# Two helices against a lysine-rich groove: a worked design problem

Target, a homeodomain-like domain-containing protein from Flavobacteriales: MENKKGRKMYTQADREKALKYYLLGLNLFEVSKLTEVPERTLQKWQYKESWVKLKDSEKLRKKAVDLKNFGLSNKKISEILLISSTTVWRYCKQNK

Starting binder, an 81-residue minibinder: SDEEDDEEFLAMMRALLARGIISRREAERRIAVYFRLDVAADDLEEEIARDPTPALRRALRIVRRRKRRLRRKIRRLLAAQ

Structure prediction before any mutation:
Amino acid sequence: MENKKGRKMYTQADREKALKYYLLGLNLFEVSKLTEVPERTLQKWQYKESWVKLKDSEKLRKKAVDLKNFGLSNKKISEILLISSTTVWRYCKQNK
Amino acid sequence: SDEEDDEEFLAMMRALLARGIISRREAERRIAVYFRLDVAADDLEEEIARDPTPALRRALRIVRRRKRRLRRKIRRLLAAQ
């Protein structure tokens, strides 16, 4: 066994577990404590794999749906949430 | 939670509309103000996660306080009938 054992190579499963905690609302410090992945490594994944965009997209989708259910137009929702009308339509569409 | 607070705000707006206390236009105006603060708070939380500074934390406290004040004002409006 080589002295490289301290240089951990992480699998996609490791990343997906960490992402799951992040999407539940934990910050990277908290995720690091739970997964034992160094915070610096999590920061690299966050930037490379757009974790912030995934978290923000879920929050914005919920808000768009709530405003649509209240009765606001897609144009008004787009103006309030600062997202495109196409994005509003995508967040709110349902198949019946 | 923030999600529960958003749901409460919208429920109060529906109640005010149903009772005829405010117009649809006024409800939409107040909703726009509240949810723009909501988006601002989310953006600040994101910035703080990347670069936690006292100025950013202070800004987030201000935004959260404004959201609370709006909810409180609407609760008072409902209570006054």

The site on the target is mostly helical. One helix offers a basic stretch (Lys59, Lys62, Lys63), then Asp66, Leu67 and Phe70, and runs into a loop with Gly71 and Leu72. Nearby lie Lys76, Ile80, Leu81 and Leu82, and an earlier part of the chain adds Val52 and Asp56. The binder meets this surface with its first two helices. On helix 1, Leu10, Met13, Arg14 and Leu17 touch Phe70, while Glu3 and Glu7 reach Lys62. On helix 2, Ile31, Phe35 and Val39 cover greasy ground, and Asp38, Asp42 and Glu45 pair with Lys59 or Lys63.

Every structure here, and every effect on binding, is computed by a model; nothing was measured in a laboratory.

The parent is the design each step begins from. It is replaced only when a step is predicted to bind better.

## Step 1: V39K and D42A

Is binding lost with V39K and D42A, both on helix 2? Yes, predicted binding declines sharply, and the parent stays.

In the parent, the binder's Val39 rests on the target's Leu81, and Asp42 forms salt bridges with Lys59 and Lys63. The variant has no trustworthy docked arrangement, so its new contacts can't be read. A likely reason is charge: the pair of changes removes an acid and adds a base beside a lysine-rich surface.

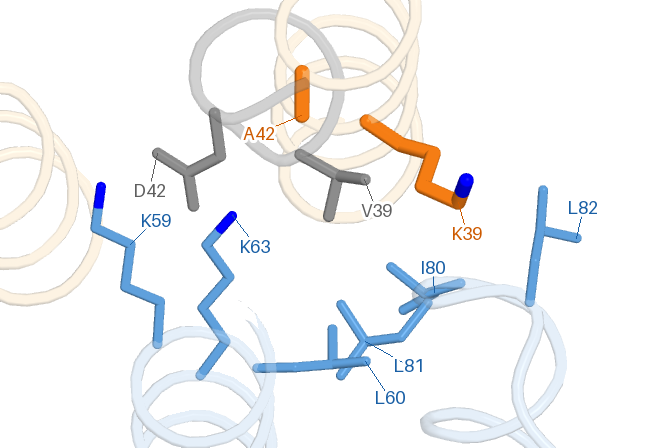
V39K and D42A in close-up, with the old side chains gray, the new ones orange and target residues including Lys59, Lys63 and Leu81 blue. Each close-up shows one of several predicted models, with close polar atoms joined by dashes; the text follows the consensus of the predictions, so the two can differ.

## Step 2: E3Y and V39W

Would E3Y, on helix 1, and V39W, on helix 2, leave the binder binding the target any differently from the parent? Yes, far more weakly, by prediction. The parent is unchanged.

Glu3 lies against the target's Lys62, and Val39 against Leu81. With both replaced, the model again finds no reliable pose. Trp is much larger than Val, and it may not fit at position 39, though E3Y could equally be to blame.

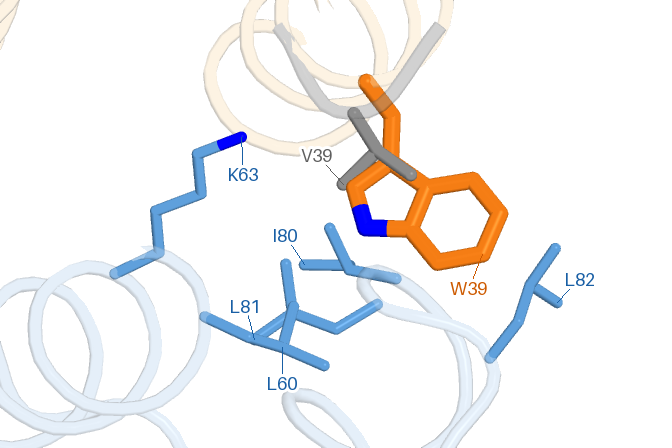
V39W in close-up, with the target's Lys63, Ile80 and Leu81 among the residues drawn.

## Step 3: A27V and F35W

I'm tempted to drop A27V and F35W, both on helix 2, from the panel. Would that mean missing a better binder? No, drop them; predicted binding declines, and the parent stays.

Ala27 only grazes the target's Phe70, whereas Val27 makes a proper contact with it. Trp35 keeps the contacts Phe35 had, with Lys63 and Leu67. On paper nothing is lost, so the contacts don't explain the result.

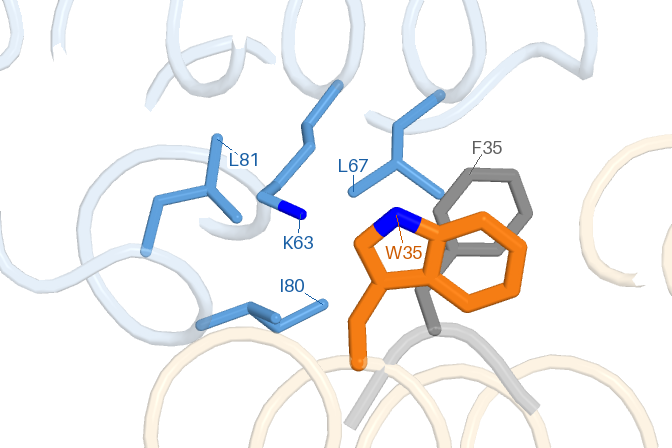
F35W in close-up, with the target's Lys63 and Leu67 among the residues drawn.

## Step 4: E7R and R24W

Is the pair E7R, on helix 1, and R24W, at the start of helix 2, likely to strengthen binding? Yes, likely: the model predicts better binding, and this design becomes the new parent.

Glu7 bridges the target's Lys62 but sits near Asp66, another acid. Arg7 forms a salt bridge with Asp66 instead. Arg24 hydrogen-bonds to the backbone of Phe70; Trp24 lies against Phe70, Gly71 and Leu72. Glu28 also gains contact with Lys76. Opposite charges at position 7 and a broad aromatic at 24 both plausibly help, but the step can't divide the credit.

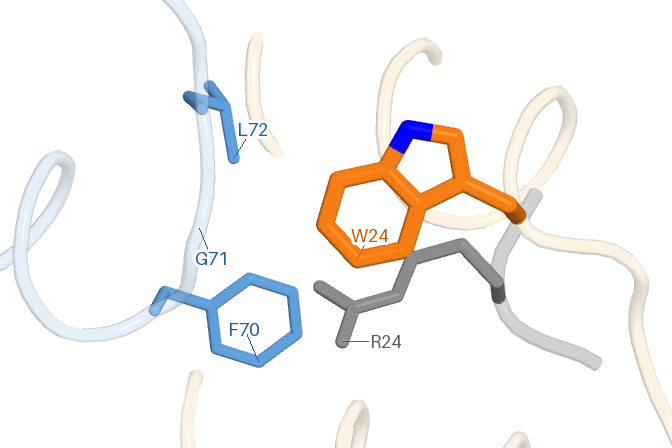
R24W in close-up, with the target's Phe70, Gly71 and Leu72.

## Step 5: R7V and V39I

Does combining R7V with V39I reduce the binder's affinity for the target? Yes, affinity is predicted to decrease, so the parent from step 4 stays.

Arg7's salt bridge with the target's Asp66 disappears, and Val7 is left only skimming that residue. Ile39 holds on to Leu81 and adds Lys63, while Glu28 loses Leu72. The likeliest loss is the charge pairing at position 7, since Val has no charge to offer.

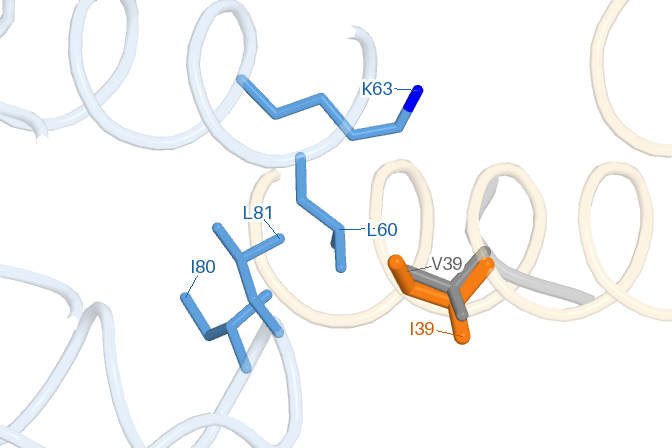
V39I in close-up, with the target's Lys63 and Leu81 among the residues drawn.

## Step 6: R7Y, R14W and V39Y

Is binding lost with R7Y and R14W on helix 1 and V39Y on helix 2? Yes, the predicted decline is large. The parent is kept.

Before the changes, Arg7 pairs with the target's Asp66, Arg14 lies along Phe70 and Val39 touches Leu81. Afterwards no dependable pose emerges. Two positive charges are gone and three bulky aromatics have arrived, which may be too much change for this interface; which one matters most is unknown.

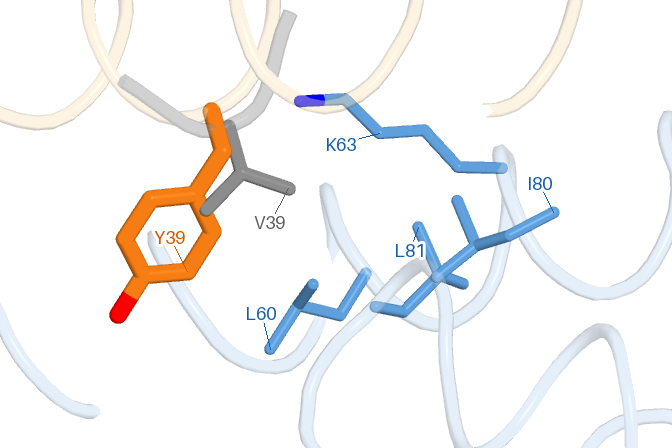
V39Y in close-up, with the target's Lys63, Ile80 and Leu81 among the residues drawn.

## Step 7: W24R and E46S

Would W24R and E46S, both on helix 2, leave the binder binding the target any differently from the parent? No, essentially no differently, according to the model. The parent stays.

Arg24 returns to the backbone hydrogen bond with the target's Phe70 and still touches its ring, but gives up Gly71 and Leu72. Glu46 had lain against Val52, close to the like-charged Asp56; Ser46 merely brushes Lys55. Elsewhere, the binder's Asp43 gains a salt bridge with Lys53 and Glu28 loses Lys76. These gains and losses may roughly cancel.

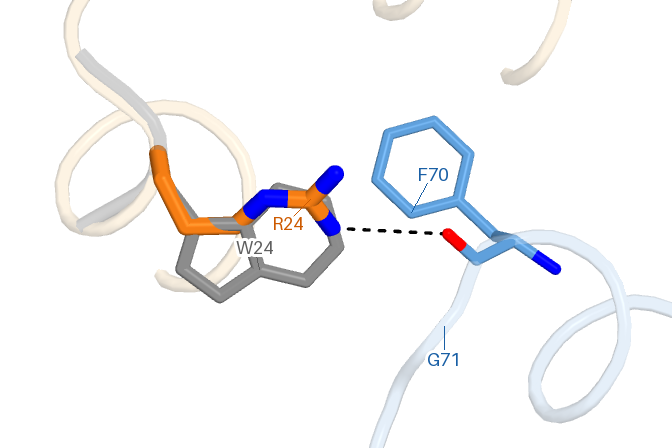
W24R in close-up, with the old binder laid onto the new pose beside the target's Phe70 and Gly71.

## Step 8: M13L, D38S and E46S

I'm tempted to drop M13L, D38S and E46S from the panel. Would that mean missing a better binder? Yes, keep them; together they are predicted to bind better, and they define the new parent.

Leu13, on helix 1, still covers the target's Phe70. On helix 2, Ser38 exchanges Asp38's salt bridge with Lys63 for a hydrogen bond to the same lysine, and Ser46 hydrogen-bonds to Asp56, which Glu46 had faced with like charge. Val39 now also touches Lys63, and Asp42 touches Lys59. The small polar residues seem well tolerated here, but no single change can claim the gain.

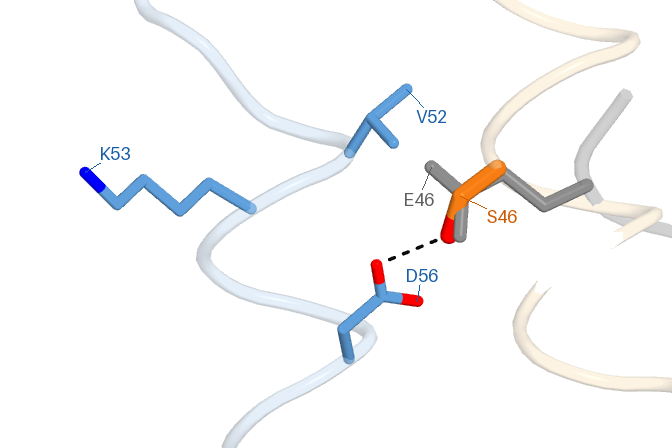
E46S in close-up, with the target's Val52, Lys53 and Asp56.

## Step 9: E3R, R7D and R36Y

Is the trio E3R, R7D and R36Y likely to strengthen binding? No, it probably weakens it, and the parent from step 8 remains.

In this parent, Glu3 bridges the target's Lys62 and Arg7 bridges Asp66. The changes reverse both charges, so Arg3 faces a lysine and Asp7 faces an acid. On helix 2, Arg36 had covered Ile80 and Leu82, which Tyr36 scarcely reaches. Repulsion between like charges is the probable cause.

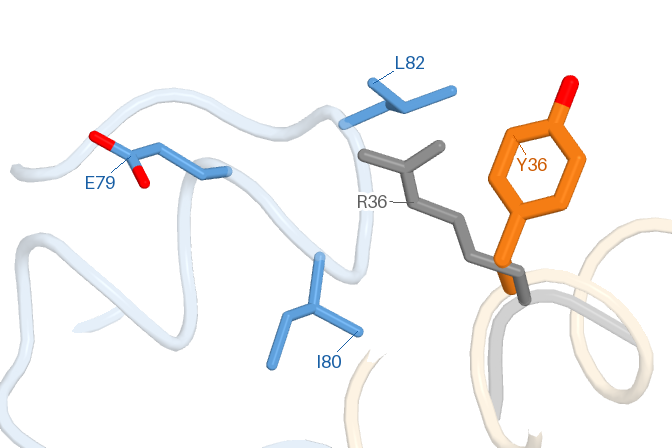
R36Y in close-up, with the target's Glu79, Ile80 and Leu82.

## Step 10: E3K and D42H

Does pairing E3K with D42H reduce the binder's affinity for the target? Yes, affinity is predicted to fall steeply. The parent stays.

Lys3 drops the salt bridge to the target's Lys62. His42 turns to Asp56, abandoning the contacts Asp42 made with Lys59 and Lys63. The disturbance spreads: Arg7 loses its bridge to Asp66, and Ser38 and Val39 lose Lys63, although the binder's Asp2 picks up a salt bridge there. Removing two acids from a basic surface probably costs more than the new contacts return.

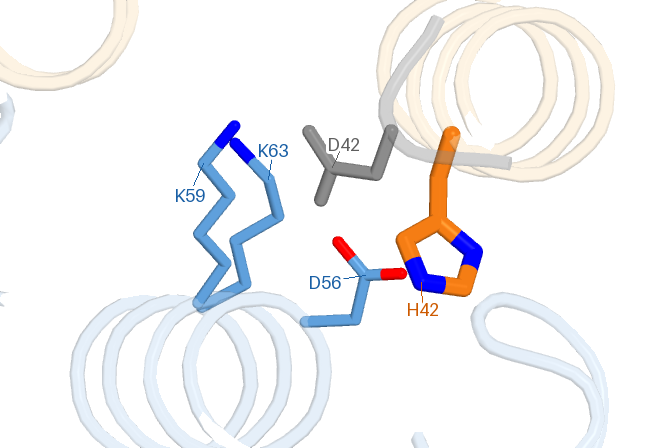
D42H in close-up, with the target's Asp56, Lys59 and Lys63.

## Step 11: W24R and V39I

Is binding lost with W24R and V39I, both on helix 2? Yes, in part: predicted binding declines, and the parent is unchanged.

Trp24 covers the target's Phe70, Gly71 and Leu72; Arg24 barely meets them. Ile39 keeps Leu81 but lets go of Lys63. Ala27 gains Phe70, while Asp6 loses its salt bridge with Lys63, Glu28 loses Lys76 and Arg36 loses Ile80. The smaller greasy contact at position 24 is a likely contributor.

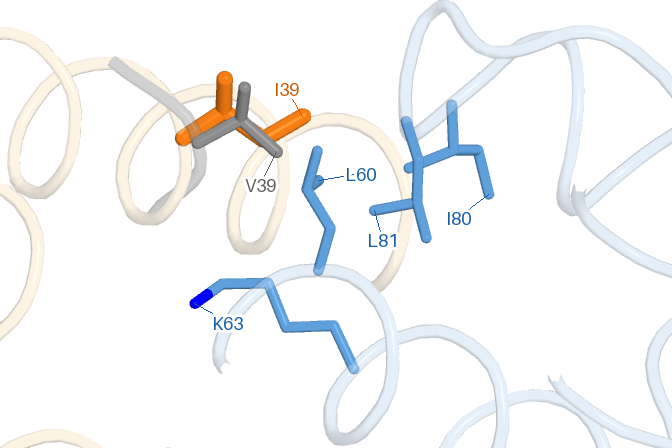
V39I in close-up, with the target's Lys63, Ile80 and Leu81 among the residues drawn.

## Step 12: R14K, A32K and S46E

Would R14K, A32K and S46E leave the binder binding the target any differently from the parent? No, the model expects about the same binding. The parent stays.

Lys14 still touches the target's Phe70 and still hydrogen-bonds to backbone, now that of Phe70 rather than Asn69. Lys32 keeps Ala32's contact with Ile80. Glu46 loses Ser46's hydrogen bond to Asp56, and Arg36 loses Ile80. Lys and Arg share a positive charge, which may be why position 14 accepts the exchange.

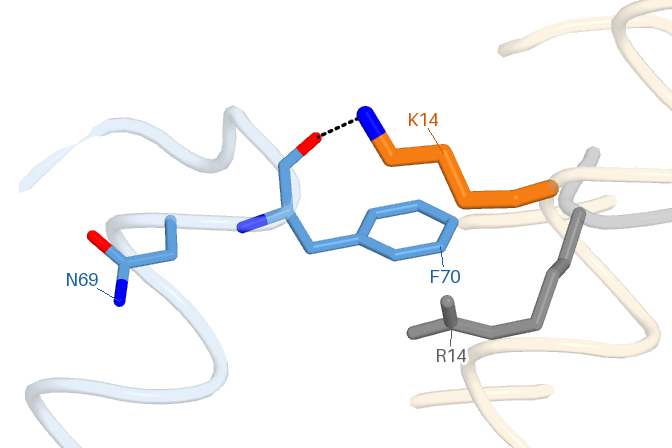
R14K in close-up, with the target's Asn69 and Phe70.

## Step 13: W24V, D42E and A49E

I'm tempted to drop W24V, D42E and A49E, all on helix 2, from the panel. Would that mean missing a better binder? No, drop them; binding is predicted to decline, and the parent holds.

Val24 has no lasting contact where Trp24 covered the target's Phe70, Gly71 and Leu72. Glu42 keeps its bridge to Lys63 but not the one to Lys59. Glu49 gains hydrogen bonds to Tyr22 and Gln46, yet Glu28 loses Lys76 and Ser38 loses Lys63. The small Val probably can't replace Trp's broad surface.

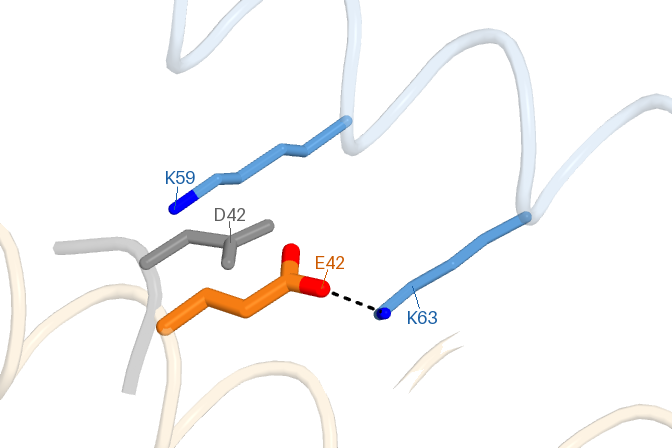
D42E in close-up, with the target's Lys59 and Lys63.

## Step 14: E3Y, S38T and S46I

Is the set E3Y, S38T and S46I likely to strengthen binding? No, it probably weakens it. The parent stays.

Tyr3 still touches the target's Lys62 but can't form Glu3's salt bridge. Thr38 touches Lys63 without Ser38's hydrogen bond, and Ile46 touches Asp56 without Ser46's. Asp6 and Val39 also lose Lys63, and Asp42 loses its packing against Lys59. The shared theme is polar pairing replaced by plain contact, a plausible reason for the decline.

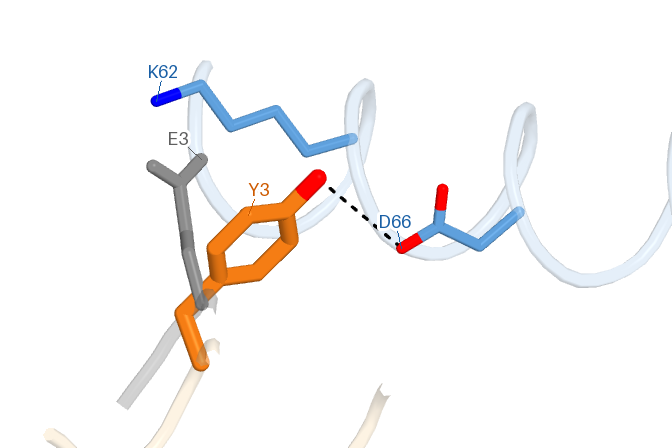
E3Y in close-up, with the target's Lys62 and Asp66.

## Step 15: E3D and E28A

Does E3D together with E28A reduce the binder's affinity for the target? Yes, affinity is predicted to decrease, and the parent stays.

Asp3 preserves the salt bridge with the target's Lys62. Ala28, on helix 2, has no steady contact in place of Glu28's with Lys76. Asp6, Ser38 and Val39 all lose Lys63 as well. The short, uncharged Ala may contribute, but the wider losses have no obvious single source.

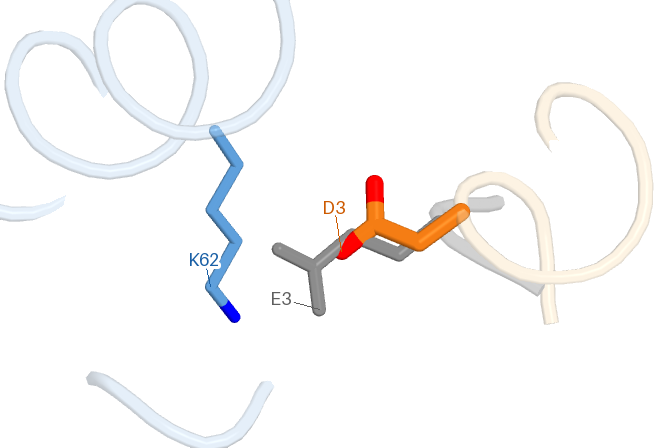
E3D in close-up, with the target's Lys62.

## Step 16: E28T and I31F

Is binding lost with E28T and I31F, both on helix 2? Yes, the model predicts a large decline. The parent is retained.

Glu28 touches the target's Lys76, and Ile31 sits against Phe70 and Leu72. The variant yields no pose worth reading. Phe is bulkier than Ile and may crowd this greasy spot, though E28T also takes away an acid near a lysine.

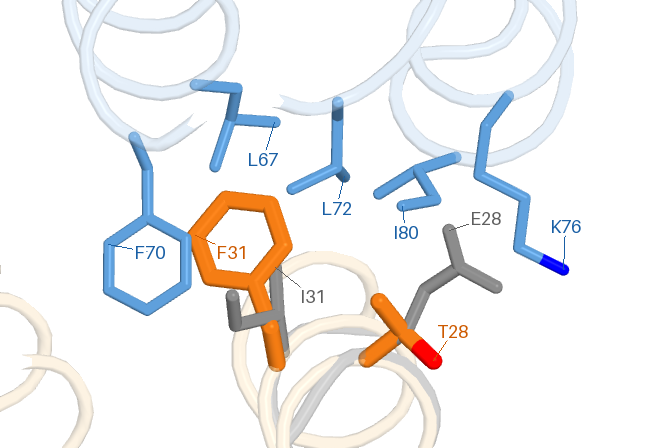
I31F and E28T in close-up, with the variant laid onto the earlier design's pose near the target's Phe70, Leu72 and Lys76.

## Step 17: R7E and S38K

Would R7E, on helix 1, and S38K, on helix 2, leave the binder binding the target any differently from the parent? Yes, much more weakly, by prediction, so the parent stays.

Arg7 pairs with the target's Asp66, and Ser38 hydrogen-bonds to Lys63. The changes would set an acid near the acid and a base near the base. Like-charge repulsion is the probable reason the model can't place the variant with confidence.

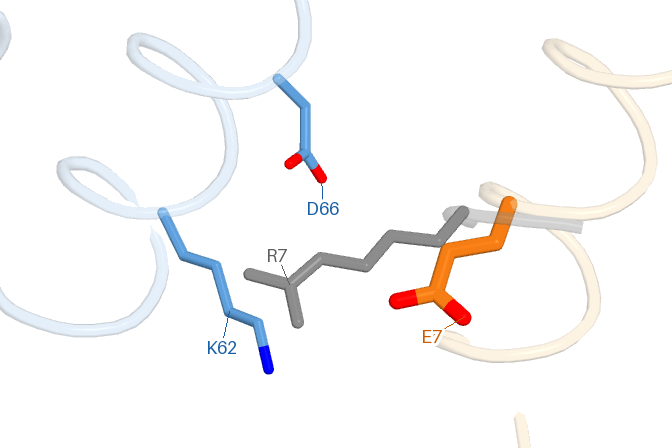
R7E in close-up, with the target's Lys62 and Asp66.

## Step 18: L10F and A32V

I'm tempted to drop L10F and A32V from the panel. Would that mean missing a better binder? No, drop them; predicted binding declines badly. The parent stays.

Phe10 touches the same target residues as Leu10: Asp66, Leu67 and Phe70. Val32 keeps Ile80. The visible losses lie elsewhere, where Asp6, Ser38 and Val39 all let go of Lys63. Those may matter, but the contacts don't show why the two changes would cause them.

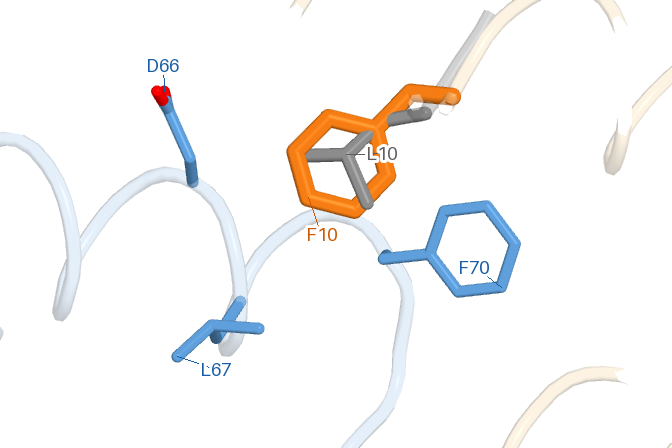
L10F in close-up, with the target's Asp66, Leu67 and Phe70.

## Step 19: R7K, L17F and E28R

Is the trio R7K, L17F and E28R likely to strengthen binding? No, it probably weakens it, and the parent is kept.

Lys7 preserves both the contact and the salt bridge with the target's Asp66. Phe17, on helix 1, loses Leu17's hold on Phe70. Arg28 moves from Lys76 to Leu72, and Arg36 loses Ile80. With position 7 apparently intact, the other two changes are the likelier culprits.

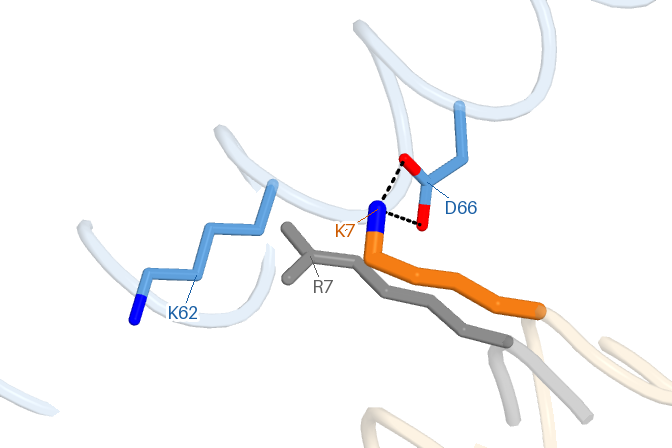
R7K in close-up, with the target's Lys62 and Asp66.

## The design that remains

The overall best is the parent set in step 8. It carries E7R, M13L, R24W, D38S and E46S, and is predicted to bind far better than the starting design.

Final binder: SDEEDDREFLAMLRALLARGIISWREAERRIAVYFRLSVAADDLESEIARDPTPALRRALRIVRRRKRRLRRKIRRLLAAQ

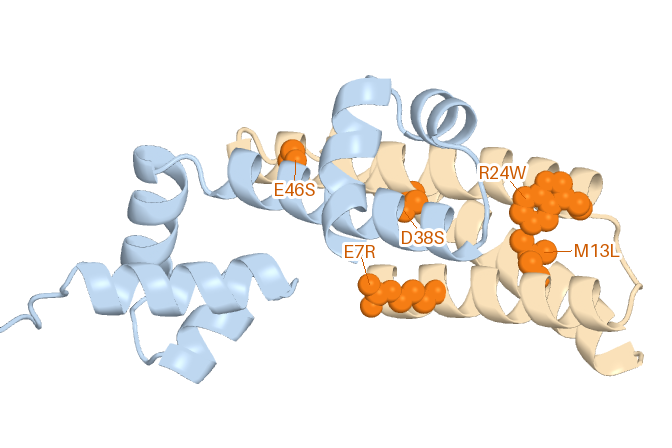
The whole final complex, with the target pale blue, the binder pale orange and the side chains that differ from the start shown as orange spheres.

## What this target wants from a binder

The predictions favor matching charge to charge. Toward the target's Lys59, Lys62 and Lys63, they favor acids at binder positions 3 and 42: each replacement tried there came with a decline, though always in company. Even Asp3 and Glu42, which keep a negative charge, appeared in weaker variants. Toward Asp66, position 7 favors a base. Arg arrived with a gain, while Val, Tyr, Asp and Glu all came with losses; Lys kept the salt bridge, so its decline may belong to its companions.

The greasy contacts center on Phe70. Leu10, Leu13, Leu17 and Ile31 serve it in the final design, and Phe at 10, 17 or 31 never accompanied a gain. Trp24 spreads over Phe70, Gly71 and Leu72 and looks useful, but one return to Arg was neutral alongside E46S, so its value is uncertain. Val39 is the safest choice beside Leu81: Lys, Trp, Tyr and Ile all came with declines.

Small polar residues suit the edge. Ser38 is favored over Thr or Lys near Lys63. Ser46 is less clearly needed, since Glu was tolerated there in step 12.

What to avoid, then, is like charge facing like, extra bulk in greasy spots already filled, and the assumption that preserved contacts guarantee preserved binding. Steps 3 and 18 kept their local contacts and were still predicted to be weaker.